Student: The target is angiopoietin-related protein 1-like from Watersipora subatra, possibly just one domain of it: MLKTFGKANPEFLSSVYDCQELYDQGNRLSGVYQINPSRMAGEHFPVWCEFIDSHGWTVLQKRFNGYVDFLRNWTDYQTGFGDIDGEYWLGLEKIHALTSANTKLSIILKAANGAAESGIWQSFYINDSSDGYRLKISNDGYHGSLGAFCLDYHNGMKFSTPDHDQDHNADNCAQEYKGGWWYNSCLFVILNRVYDSNGLGGIMWSCNPNQFTESEMRVTRD

The starting design is a 64-residue minibinder: MEPEVLKVVYNKATKILRVFYLDKRGKAKVQDLDLDITSSEPQVTSFYDEETGEEVIVNFTVDL

What is the site like?

Tutor: The target presents Phe149, Cys150, Tyr153 and Glu176 on helices, and Asp171, Ser185, Phe188 and the stretch from Ser206 to Pro209 on loops. The binder meets this mix of aromatic and polar groups with its first three strands. All the structures and effects we discuss are computed predictions, judged at the interface, and none is measured. Each mutant is compared with the reference, the best design so far.

Student: Take threonine in place of the binder's Phe20, with histidine in place of Ala28. Phe20 lies against the target's Phe149, Cys150, Phe188, Ser206 and Cys207. Ala28 touches Tyr153 and Phe188 and makes a backbone hydrogen bond with Ser185. What happens?

Tutor: Predicted affinity falls sharply, and the binder has no reliable placement. Threonine may cover too little nonpolar surface, or histidine may crowd its neighbours, but the pair cannot be separated. We keep the starting design.

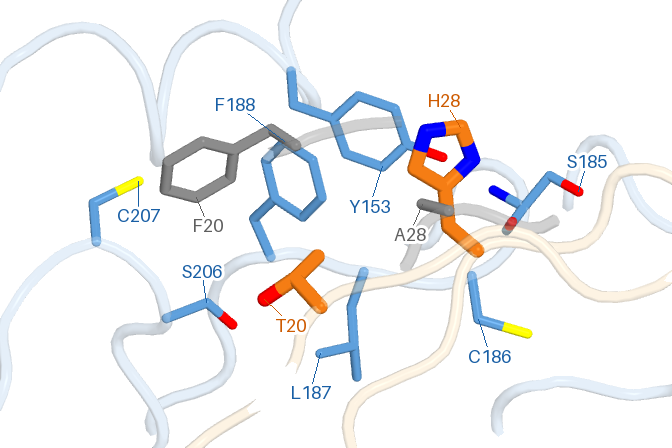
Threonine at 20 and histidine at 28 near Tyr153, Phe188 and Cys207, with old side chains gray, new ones orange and target residues blue. Here and below, any dashes link polar atoms that lie close in one sampled model; the text goes by what most predictions agree on, which may be fewer bonds.

Student: What about histidine in place of Lys7, which rests on the target's Phe149 from the first strand?

Tutor: That is expected to enhance affinity greatly, and it becomes the reference. His7 still meets Phe149, although the binder's Lys27 loses its salt bridge to Glu176. A flat imidazole ring may suit an aromatic partner better than a flexible, charged chain does.

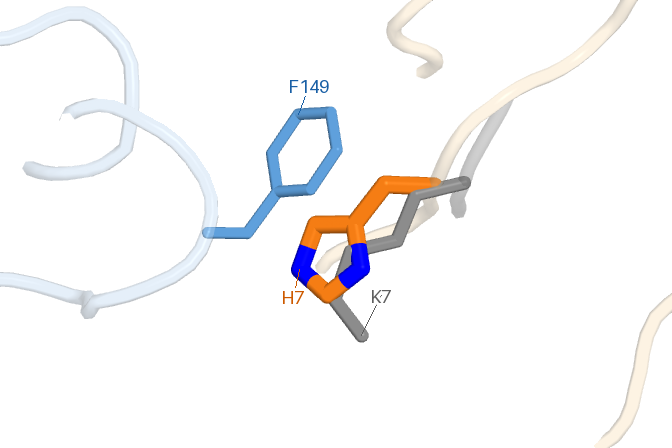
Histidine in place of Lys7, beside the target's Phe149.

Student: Now isoleucine in place of Leu6, plus tyrosine in place of Arg18. In the reference, Leu6 nestles against Phe149, Tyr153 and Phe188, while Arg18 hydrogen-bonds to the backbone of Ser206.

Tutor: Together they are predicted to be very damaging, leaving the binding mode uncertain. Isoleucine branches closer to the backbone than leucine, and tyrosine lacks arginine's flexible reach and charged tip. Either could be responsible, and neither is kept.

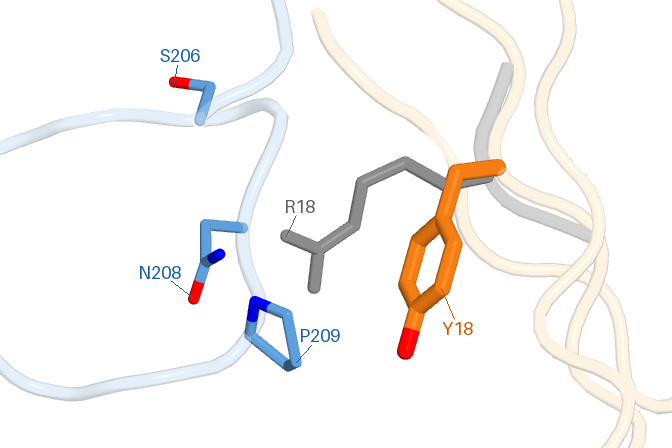
Tyrosine in place of Arg18, overlaid on the reference pose near the target's Ser206, Asn208 and Pro209.

Student: And tyrosine in place of Ala28, the third-strand residue next to Tyr153, Phe188 and Ser185?

Tutor: Predicted affinity drops steeply. Tyr28 still touches both rings, but the backbone bonds from binder positions 26 and 28 to Ser185 disappear, and Leu6 leaves Tyr153 and Phe188. The binder's Val9 and Asn11 pick up Cys207 and Pro209, respectively. The bulky ring seems to lever the binder into a different seating, so alanine stays.

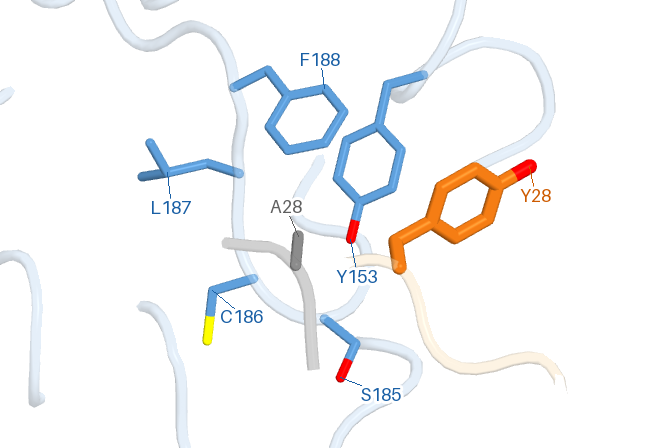
Tyrosine in place of Ala28, with the target's Tyr153, Ser185 and Phe188.

Student: Suppose we put phenylalanine in place of both Leu6 and Tyr21. Leu6 sits among the target's aromatic rings, and Tyr21 only grazes Phe188.

Tutor: The pair is expected to reduce affinity severely, and no dependable complex emerges. A ring at 6 may be too large, or the hydroxyl at 21 may matter; this mutant cannot tell us which. The reference stands.

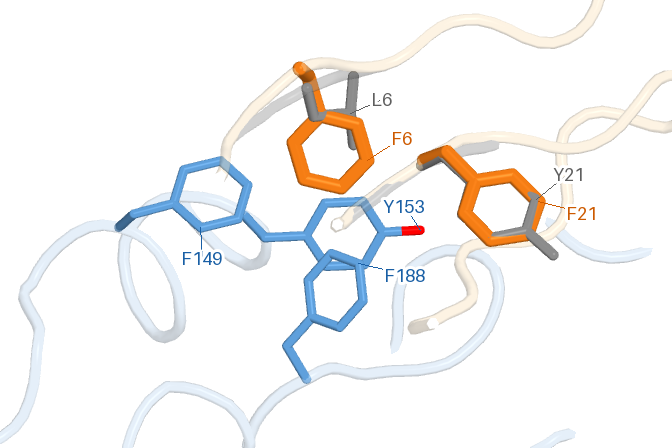
Phenylalanine at 6 and 21, overlaid on the reference pose near the target's Phe149, Tyr153 and Phe188.

Student: How does isoleucine fare in place of His7, against Phe149?

Tutor: Predicted affinity falls a long way, so histidine remains. Ile7 still touches Phe149, but Leu6 loses Tyr153. Since histidine outperforms both lysine and isoleucine, its shape or polarity probably matters more than simply offering a greasy surface.

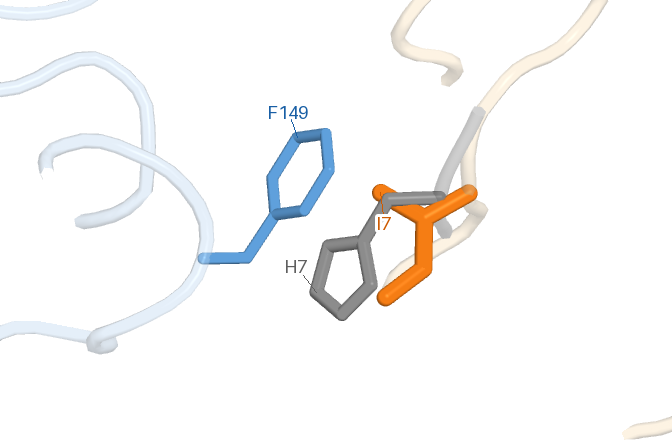
Isoleucine in place of His7, beside the target's Phe149.

Student: What of phenylalanine in place of Leu6 alone, facing Phe149, Tyr153 and Phe188?

Tutor: It is predicted to be highly damaging, again without a trustworthy placement, and is discarded. This edit is enough to account for the earlier pair's result, leaving the effect at 21 unknown. The space among those rings probably fits leucine but not a broad, rigid side chain.

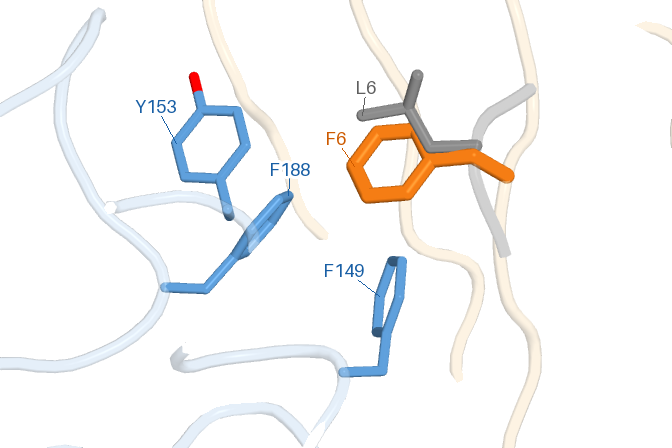
Phenylalanine in place of Leu6, with the target's Phe149, Tyr153 and Phe188.

Student: Consider glycine in place of Arg18, which reaches from the second strand to the backbone of Ser206.

Tutor: Predicted affinity plunges, and the binder's position becomes unclear. Glycine has no side chain to make that hydrogen bond, and it tends to destabilize strands, so both contact and fold may suffer. Arginine is retained.

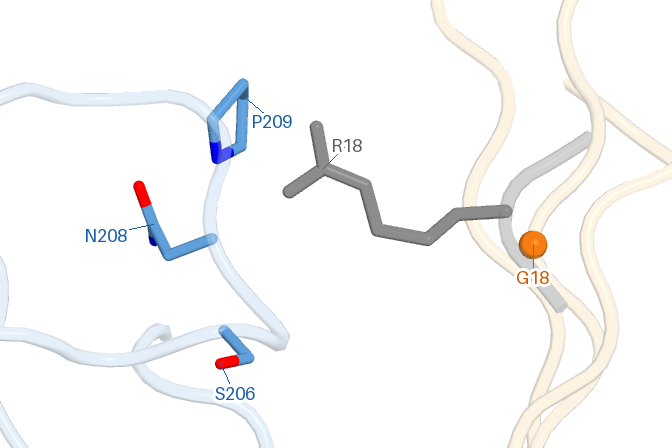
Glycine in place of Arg18, near the target's Ser206, Asn208 and Pro209.

Student: What does glutamate do in place of Ala28, by Tyr153, Phe188 and the Ser185 backbone?

Tutor: It is expected to reduce affinity greatly, with no convincing bound arrangement, and is set aside. Burying a charge beside aromatic rings is costly. Taken with tyrosine, though, the simplest inference is that there is little room beyond alanine's methyl group.

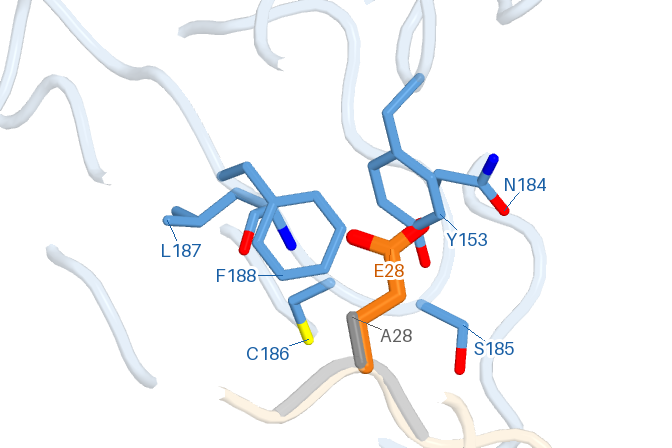
Glutamate in place of Ala28, overlaid on the reference pose near the target's Tyr153, Ser185 and Phe188.

Student: And lysine in place of Val9, which just brushes the target's Cys207?

Tutor: That edit is predicted to be strongly damaging, and the complex is poorly defined. So light a contact hardly explains it. Lysine may bring a charge too near a nonpolar patch, or support the strand less well than valine, which we keep.

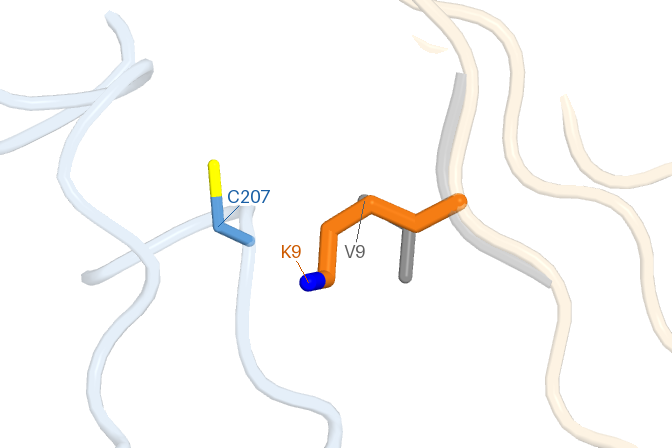
Lysine in place of Val9, overlaid on the reference pose beside the target's Cys207.

Student: Take arginine in place of Lys27, with aspartate in place of Asn59. In the reference, Lys27 forms a salt bridge with the target's Asp171, and Asn59, on the fifth strand, has no lasting target contact.

Tutor: Predicted affinity rises, and both edits enter the reference. Arg27 pairs with Glu176, while Asp59 still has no steady partner on the target. Arginine's broad charged group may engage this acidic patch better, but the credit cannot be assigned to either edit alone.

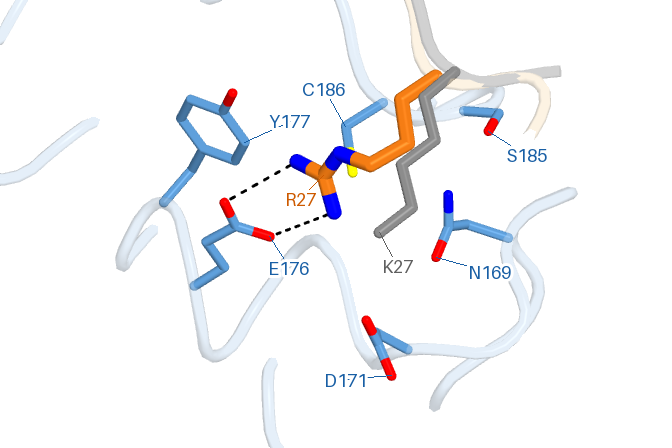
Arginine in place of Lys27, near the target's Asp171, Glu176 and Tyr177.

Student: What about leucine in place of Phe20, whose ring spans Phe149, Cys150, Phe188, Ser206 and Cys207?

Tutor: This is predicted to be advantageous, and it is carried forward. Leu20 keeps only Phe149 and Phe188, while Arg18 gains a hydrogen bond to the backbone of Asn208. A smaller hydrophobic side chain may let the neighbouring target loop settle more favorably against the binder.

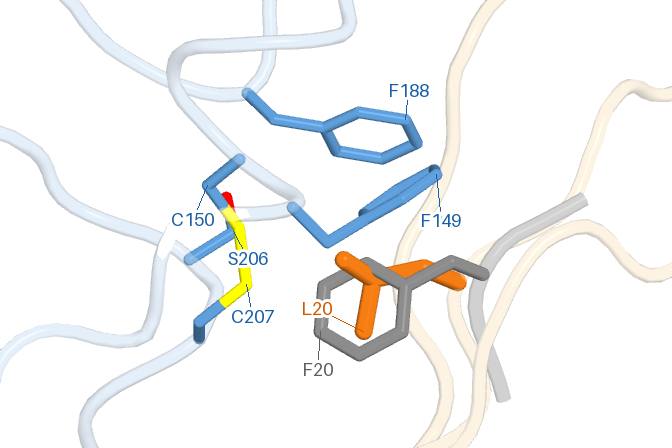
Leucine in place of Phe20, with the target's Phe149, Cys150, Phe188, Ser206 and Cys207.

Student: How about methionine in place of Thr52, a loop residue with no steady hold on the target?

Tutor: Predicted affinity is essentially unchanged, so the reference stays. Methionine finds no partner either, presumably because it lies too far from the site.

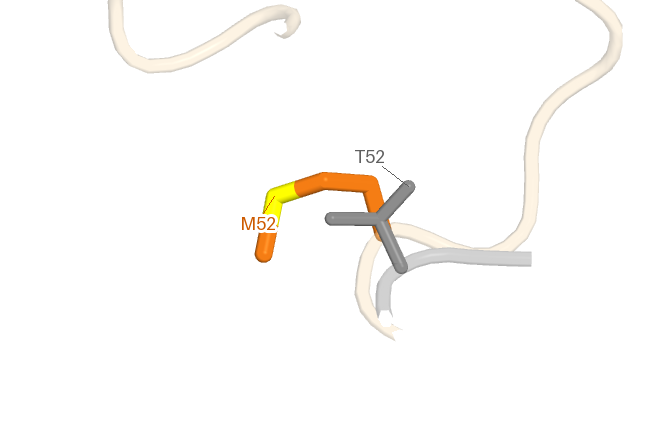
Methionine in place of Thr52, with no target residue close enough to draw.

Student: And tyrosine in place of Leu20, which sits against Phe149 and Phe188?

Tutor: Predicted affinity falls markedly, and leucine stays. Tyr20 keeps those contacts and reaches Cys150, Ser206 and Cys207, as phenylalanine does, but Arg18 loses its bond to Asn208. That bond is missing with either ring, which suggests crowding, and tyrosine's hydroxyl may be awkward to bury. Touching more of the target need not mean fitting it better.

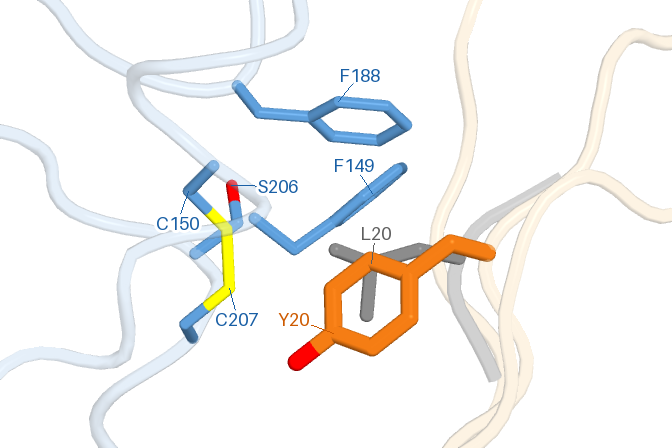
Tyrosine in place of Leu20, with the target's Phe149, Cys150, Phe188, Ser206 and Cys207.

Student: What happens with lysine in place of Glu4, on the first strand but without a persistent target contact?

Tutor: The charge reversal is predicted to be tolerated, with no clear gain, and is not adopted. Lys4 also stays free of the target, so charge here seems to matter little.

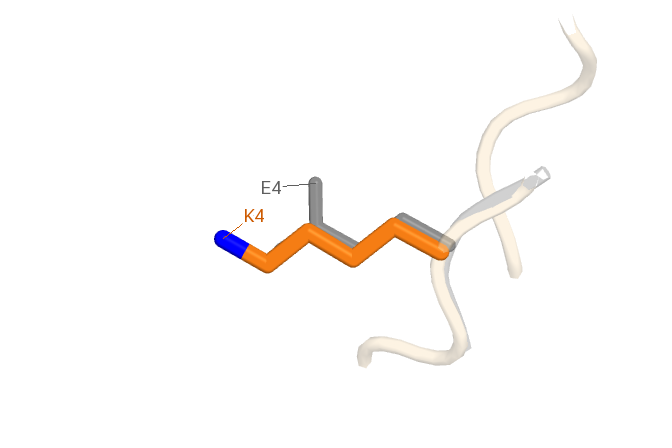
Lysine in place of Glu4, with no target residue in drawing range.

Student: And valine in place of Ile37, in a loop that does not engage the target?

Tutor: Expected affinity stays about level, and we keep the reference. Valine makes no steady contact either, so trimming a carbon probably leaves the interface undisturbed.

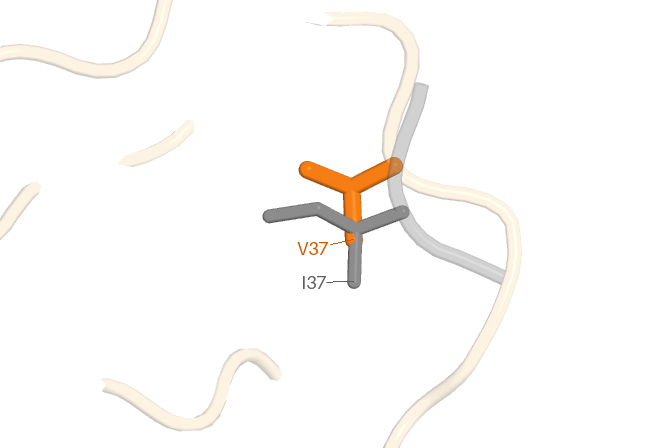
Valine in place of Ile37, with no target residue nearby.

Student: Consider threonine in place of Ser46, on the fourth strand and clear of the target.

Tutor: It is predicted to be neutral and is left out. Threonine generally suits strands, but it adds no target contact here.

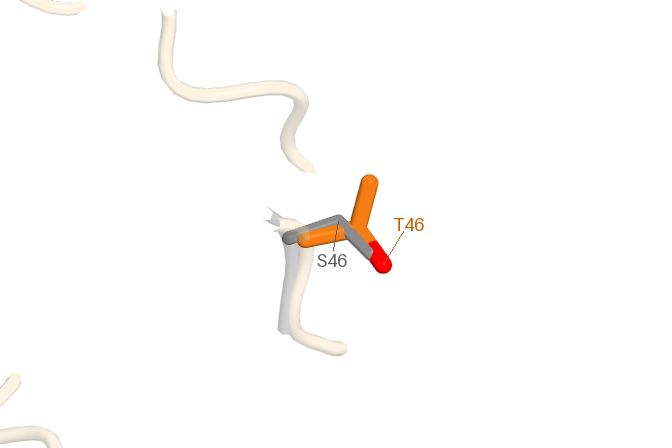
Threonine in place of Ser46, with no target residue near enough to show.

Student: What about lysine in place of Gly53, which has no regular target contact from the fifth strand?

Tutor: Predicted affinity hardly moves, and the reference is unchanged. The added charge finds no target partner, which likely explains the indifference.

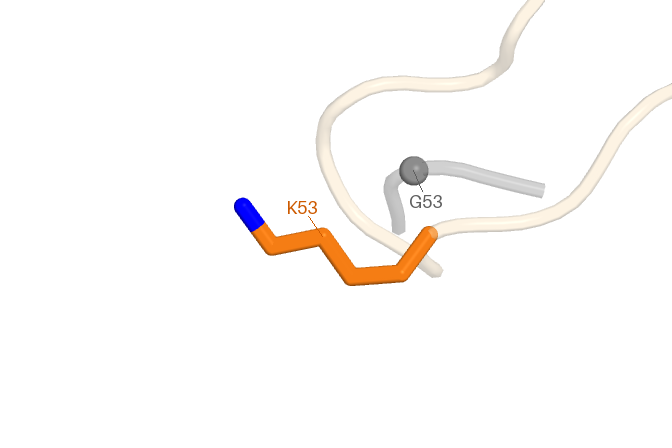
Lysine in place of Gly53, with no target residue close by.

Student: Which design is best overall?

Tutor: The one carrying His7, Leu20, Arg27 and Asp59. Its predicted affinity is far above the start's, and its interface is modelled with confidence. Its sequence is: MEPEVLHVVYNKATKILRVLYLDKRGRAKVQDLDLDITSSEPQVTSFYDEETGEEVIVDFTVDL

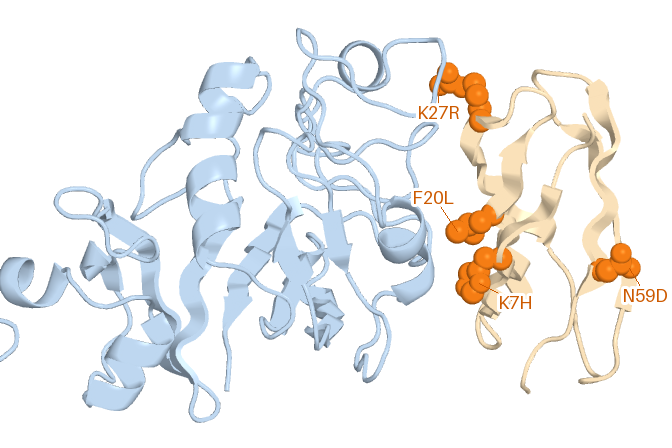
The whole final complex, with the target pale blue, the binder pale orange and side chains that differ from the start as orange spheres.

Student: So what does this target want from a binder?

Tutor: The predictions favor modest hydrophobic side chains against its aromatic patch: Leu6 among Phe149, Tyr153 and Phe188, Leu20 on Phe149 and Phe188, and Val30 on Phe188, though 30 is never varied. Histidine is the preferred partner for Phe149 at 7, and Val9 lies against Cys207. A small residue at 28 appears to let positions 26 and 28 bond to the target's Ser185 through their backbones.

Around that core, they favor Arg18 bonding to the backbones of Ser206 and Asn208, and a positive charge at 27. In the final model Arg27 bridges to both Asp171 and Glu176, although its benefit is not separated from that of Asp59.

They argue against aromatic rings at 6, 20 and 28, glutamate at 28, isoleucine at 7, lysine at 9 and glycine at 18. The edits at 4, 37, 46, 52 and 53, away from the interface, make little predicted difference.